# Nanobody designs against a bacterial TfoX N-terminal domain-containing protein

Target sequence: MPNIEAVWARIQEHESEEFHQIRGKAFHYGMFGGSIALSTTNQQIAKSDFEKALERVPLRNTVPVQDLRGPSYIYAILMDKRIRQNDW

Starting nanobody, numbered sequentially along the chain: DVQLVESGGGSVQAGGSLRLSCAASGRTSSIFLMAWFRQAPGKEREFVVAILVISGNASYADSVKGRFTISVDNAKDTVYLQMNSLKPEDTAVYYCAAAPRISSSPKKYDYWGLGTQVTVSS

Computed backbone of the complex, before any changes:
Amino acid sequence: MPNIEAVWARIQEHESEEFHQIRGKAFHYGMFGGSIALSTTNQQIAKSDFEKALERVPLRNTVPVQDLRGPSYIYAILMDKRIRQNDW
Amino acid sequence: DVQLVESGGGSVQAGGSLRLSCAASGRTSSIFLMAWFRQAPGKEREFVVAILVISGNASYADSVKGRFTISVDNAKDTVYLQMNSLKPEDTAVYYCAAAPRISSSPKKYDYWGLGTQVTVSS
């Protein structure tokens, strides 16, 4: 299981690329001020939110991360093959 | 087909202030990120500040934190840079830039203004 630093590097590597929420809505993200900013909302998601979510992978849906900021985006990013890389 | 026009440059004494404007026109609804860069003679272009158009959240280079403030007026598609406590090392051509995708890379800024000169004398 890679640590948050390794996962964050994967997230950084794939900024500006197209991702999809669980129901198919397209978005992209980019690194901004130590967080990620999202193309479809004014919310930003901190590295610490991803660290908490990483303790709960693999995610079957968004429910296990509903207490975190941007759960639909956290799900979409962590469960994408480019980020997950078969590690969870 | 986004055009950016900077204004507000000029000469000031050290400790002085200037306010730069960057007016955007064209397909401005496709822009997520706007920024200021600067380039002094013989130096590489350097990042100054970026702003997320949707939220107004900004990220500053360490060298300008606390002295410079960026803001956006979405009704006018205009970004402002308030520059206070200016130093001779702030002397540069200041460029407005815009990106159609959120990115930390300066290579992803597709649109650039022609620049406005800022000169700070000691």

All structures and outcomes here were computed, and none was measured experimentally.

Mutant 1. With Leu52Met in CDR2, predicted affinity fell sharply from that of the starting design. Leucine had packed against the target's Phe32 and Ala37, and methionine reached the same residues. The contacts therefore do not explain the drop, though a branched side chain may fit this hydrophobic patch better than a flexible, linear one.

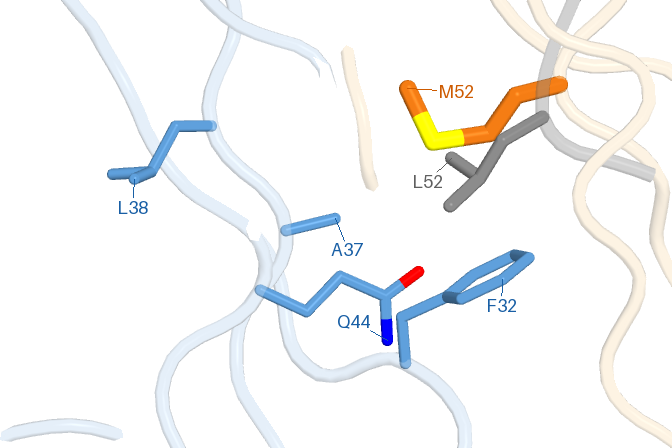
Leu52Met near target Phe32, Ala37, Leu38 and Gln44, with the old side chain in gray, the new one in orange and target residues in blue. The close-ups each come from a single predicted structure, whose polar contacts are dashed; the text counts only contacts that most of the models share.

Mutant 2. Phe32Tyr, in the binder's CDR1, left the ranking essentially unchanged. Either ring lay against the target's His28 and Ser39, and the added hydroxyl seemed to be tolerated without contributing anything. The starting design remained the running best.

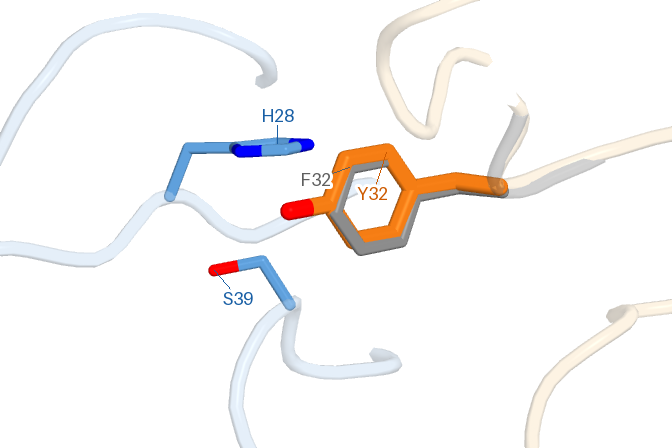
The binder's Phe32Tyr beside target His28 and Ser39.

Mutant 3. Ile54Arg in CDR2 came out ahead in the prediction and became the running best. Isoleucine had only rested against the target's Asn42. Arginine kept that contact and added a hydrogen bond to the backbone of target Ser39. A long side chain ending in hydrogen-bond donors probably suits this polar loop better than a hydrocarbon does.

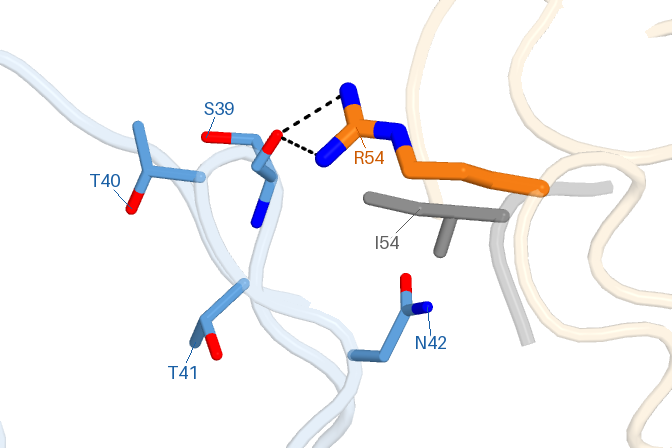
Ile54Arg with target Ser39, Thr40, Thr41 and Asn42.

Mutant 4. Ser59Ile in CDR2 ranked far worse than the running best. Serine had touched the target's Phe32, while isoleucine reached Ala37 as well. The binder's Phe47 and Ile102 also gained contact with target Phe32, and its Asn57 with target Asn42. However, binder Leu33 lost target Phe32, and Leu52 lost both that ring and Ala37. The bulkier residue apparently displaced packing worth more than it supplied.

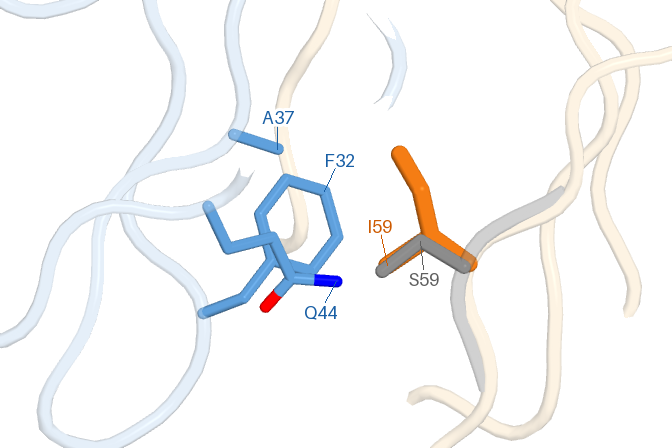
Ser59Ile near target Phe32, Ala37 and Gln44, with the old binder superimposed on the new pose.

Mutant 5. The CDR3 replacement Ser105Tyr was computed to be strongly unfavorable. Serine had only grazed the target's Glu15, whereas tyrosine lay against it. That added contact does not account for the loss, although a large ring may be a poor neighbor for a carboxylate engaged in hydrogen bonds.

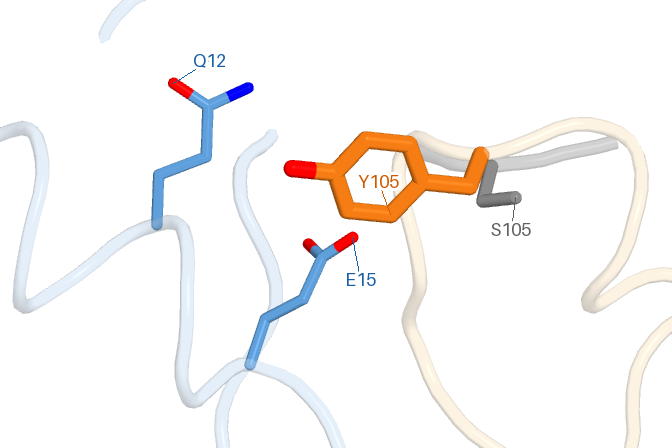
Ser105Tyr beside target Gln12 and Glu15.

Mutant 6. Leu52Phe came out far behind in the prediction. No reliable binding pose emerged, so the ring's contacts could not be compared with leucine's on target Phe32 and Ala37. Together with the methionine result, this suggested that the site depends on shape as well as hydrophobicity.

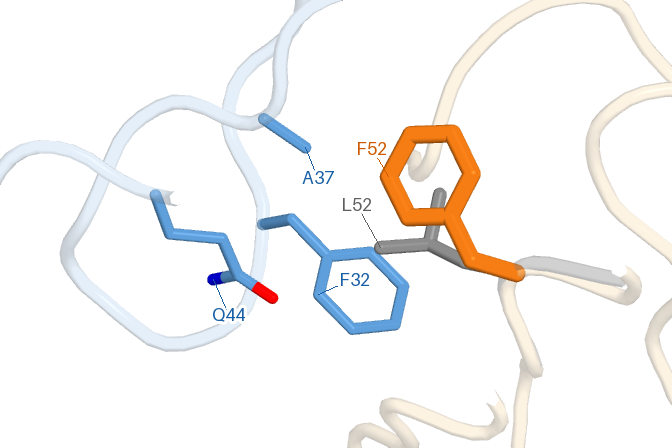
Leu52Phe overlaid on the earlier design's pose, with target Phe32, Ala37 and Gln44.

Mutant 7. Predicted affinity rose with Ser103Thr in CDR3, which joined Arg54 in the running best. Both serine and threonine hydrogen-bonded to the target's Glu15, so the gain was not evident from the contacts. Threonine's extra methyl group may steady the loop while leaving a hydroxyl available to the glutamate.

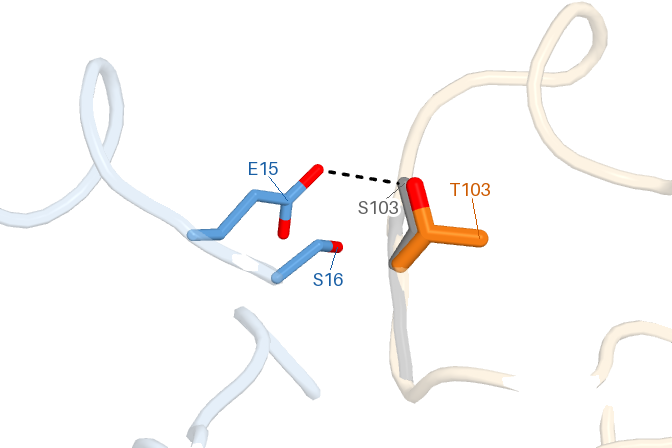
Ser103Thr with target Glu15 and Ser16.

Mutant 8. Thr103Leu was computed to be highly unfavorable, and threonine stayed. The hydrogen bond to the target's Glu15 disappeared, and leucine merely brushed target Ser16. Since leucine has no side-chain donor, the result pointed to a need for a small hydroxyl-bearing residue beside this acidic loop.

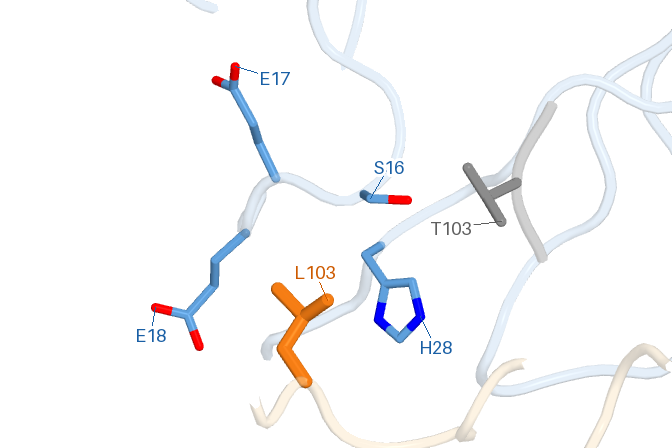
Thr103Leu near target Ser16, Glu17, Glu18 and His28, with the old binder superimposed on the new pose.

Mutant 9. Ile102Tyr in CDR3 ranked much worse. Isoleucine had hydrogen-bonded through its backbone to the target's Ser16 and His28, and had nestled against target His28, Gly30, Ala37 and Leu38. With tyrosine, the binder could not be placed with confidence. The ring was probably too large to fit while the backbone stayed within bonding distance.

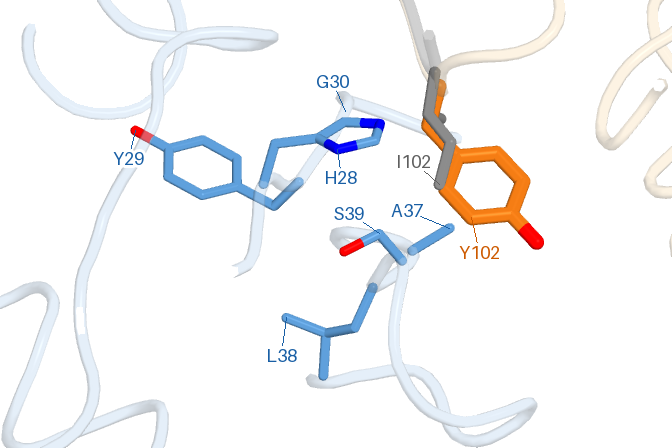
Ile102Tyr with target His28, Tyr29, Gly30, Ala37, Leu38 and Ser39.

Mutant 10. For Ile102Phe, predicted affinity fell steeply. Again there was no dependable pose to set against isoleucine's close fit around target Gly30 and Ala37. Phenylalanine lacks tyrosine's hydroxyl, so the bulk and flatness of the ring were the likelier obstacle in both mutants.

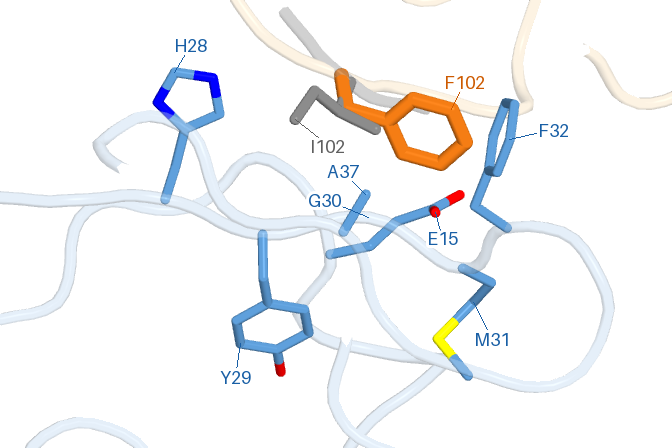
Ile102Phe near target Glu15, His28, Tyr29, Gly30, Met31, Phe32 and Ala37.

Mutant 11. Ile102Val came out well behind the running best in the prediction. Valine kept the backbone hydrogen bond to the target's Ser16 and the packing on Gly30 and Ala37, but lost target His28 and Leu38. A hydrogen bond that binder Arg54 made to target Asn42 in the running best also went. Although only one carbon smaller, valine seemed to underfill the site.

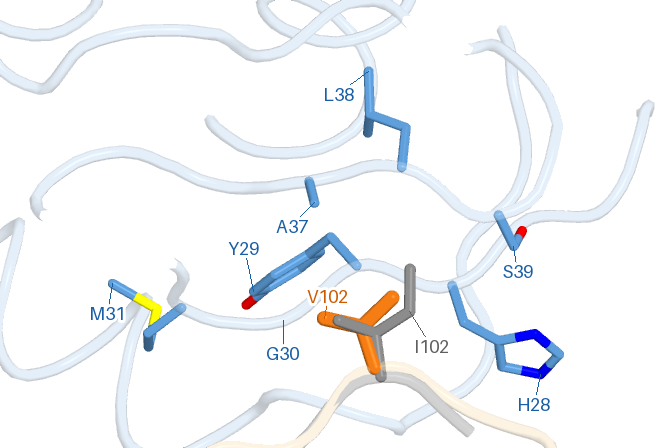
Ile102Val with target His28, Tyr29, Gly30, Met31, Ala37, Leu38 and Ser39.

Mutant 12. Leu52Tyr caused a large fall in predicted affinity. As with phenylalanine, the pose was too uncertain to show what replaced leucine's packing on target Phe32 and Ala37. An aromatic ring probably does not fit here, with or without a hydroxyl.

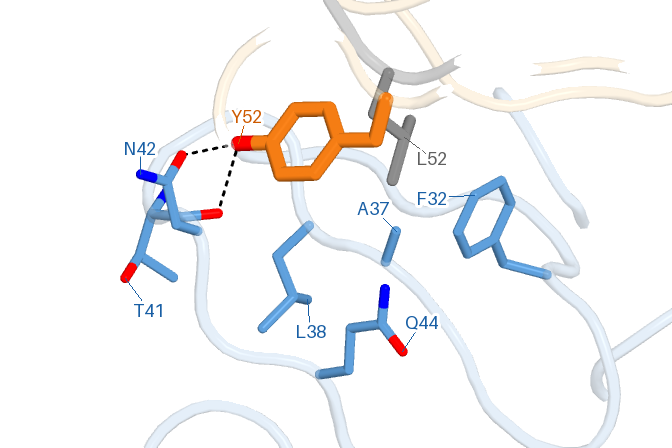
Leu52Tyr near target Phe32, Ala37, Leu38, Thr41, Asn42 and Gln44.

Mutant 13. Ser104Tyr in CDR3 ranked far below the running best. Serine had hydrogen-bonded to the target's Glu15 through both its backbone and its side chain, while the mutant yielded no trustworthy pose. Tyrosine carries its hydroxyl much farther from the backbone and presumably could not reproduce that compact arrangement.

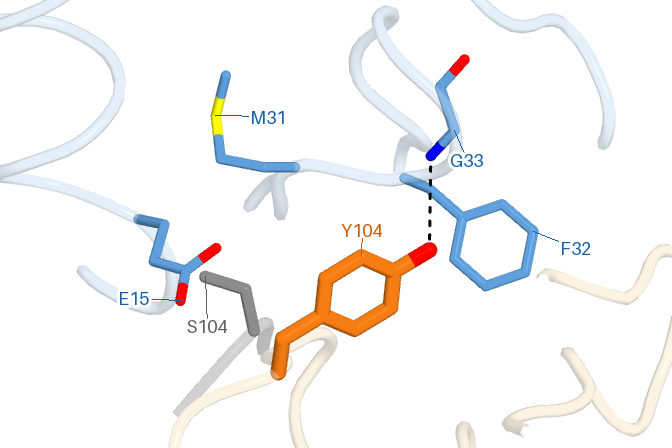
Ser104Tyr with target Glu15, Met31, Phe32 and Gly33.

Mutant 14. Arg101Lys in CDR3 made no appreciable difference to predicted affinity, and arginine was retained. Each residue hydrogen-bonded to the backbone of the target's Ser16 and lay along Ser16 and His28. A long side chain with a positive tip appeared sufficient, without any special need for the guanidinium group.

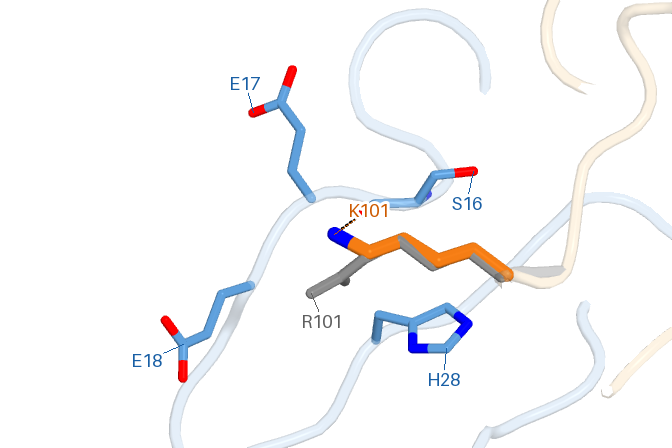
Arg101Lys beside target Ser16, Glu17, Glu18 and His28.

Mutant 15. Ser55Val in CDR2 was computed to be unfavorable. Valine touched the target's Asn42 as serine had, but neighboring contacts suffered. Binder Arg54 lost its hydrogen bonds to target Asn42 and the Ser39 backbone, and binder Leu52 lost target Ala37. The branched, nonpolar side chain may have nudged CDR2 out of position.

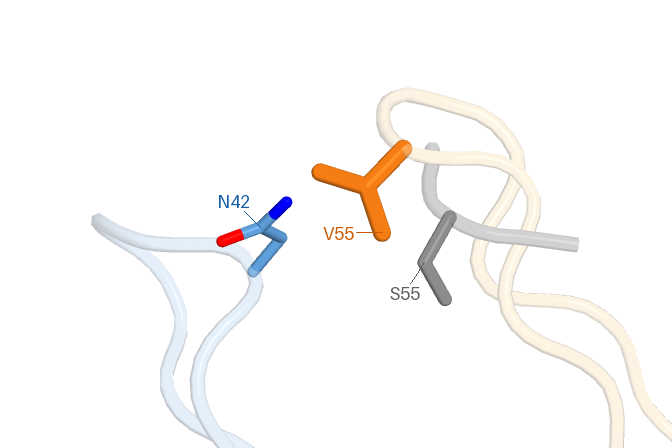
Ser55Val next to target Asn42.

Mutant 16. With Ala50Glu in CDR2, the design came out far behind in the prediction. Alanine had made only slight contact with the target's Phe32, and the glutamate mutant had no well-defined pose. A longer, charged side chain would probably be crowded and cut off from water beside that ring.

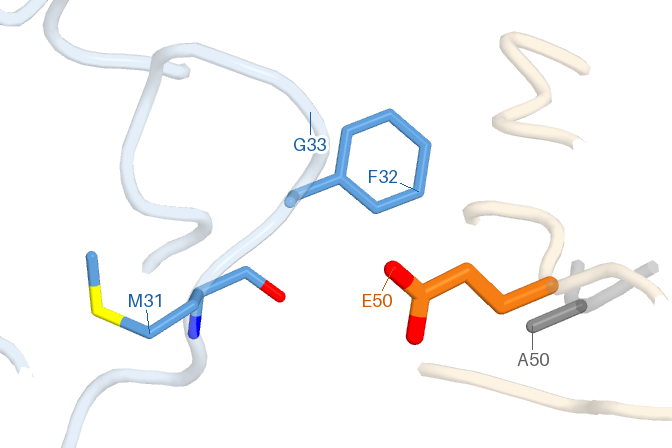
Ala50Glu near target Met31, Phe32 and Gly33.

Mutant 17. Ile102Gln ranked much worse. Isoleucine's backbone hydrogen bonds and packing gave way to a glancing contact with the target's His28, and the binder shifted. Its Phe32 moved from target His28 to Ala37, its Leu52 reached target Gln44, and its Ser59 hydrogen-bonded to the backbone of target Gly33. Binder Arg54 lost its hydrogen bonds to target Ser39 and Asn42. A flexible polar side chain apparently could not hold the pose as isoleucine did.

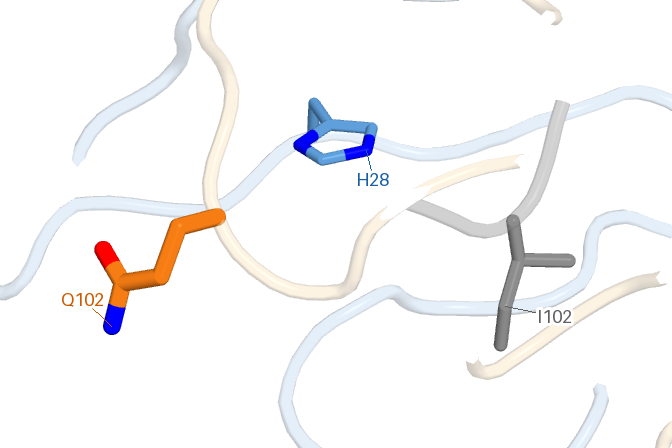
Ile102Gln beside target His28, with the old binder superimposed on the new pose.

The best design overall was mutant 7, carrying Ile54Arg and Ser103Thr. It ranked far better than the starting design, and its interface was predicted with confidence.

Final sequence: DVQLVESGGGSVQAGGSLRLSCAASGRTSSIFLMAWFRQAPGKEREFVVAILVRSGNASYADSVKGRFTISVDNAKDTVYLQMNSLKPEDTAVYYCAAAPRITSSPKKYDYWGLGTQVTVSS

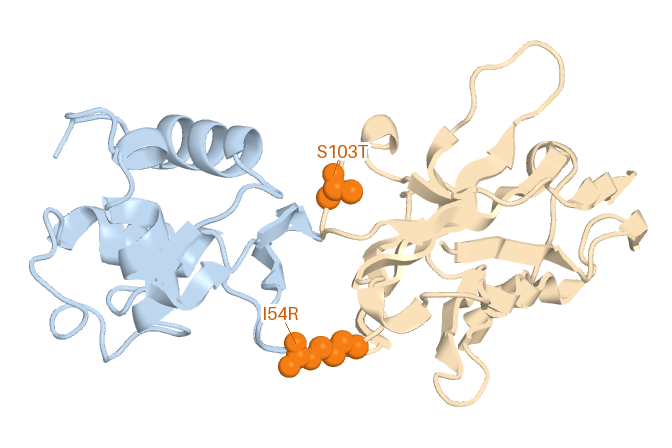
The final complex, with the target in pale blue, the binder in pale orange and the side chains that differ from the start as orange spheres.

On the target's strands, the predictions favored closely fitted aliphatic side chains. Binder Ile102 filled the site at target His28, Gly30, Ala37 and Leu38 while its backbone bonded to Ser16 and His28, and smaller, aromatic and polar replacements all ranked much worse. Binder Leu52, against target Phe32 and Ala37, outranked methionine and both aromatics tried. Nearby, binder Ala50 and Ser59 were best left small.

At the target's loops, the predictions favored hydrogen-bond donors of suitable reach: binder Thr103 and Ser104 for target Glu15, arginine or lysine at binder position 101 for the Ser16 backbone, and binder Arg54 for the Ser39 backbone and Asn42. Binder position 32 accepted phenylalanine or tyrosine. Binder Leu33 on target Phe32 and binder Asn57 on target Gln44 also formed part of the interface but were not varied. The changes to avoid, according to the predictions, were bulky side chains at binder positions 103 to 105, valine in place of binder Ser55, and added size or charge beside the target's Phe32.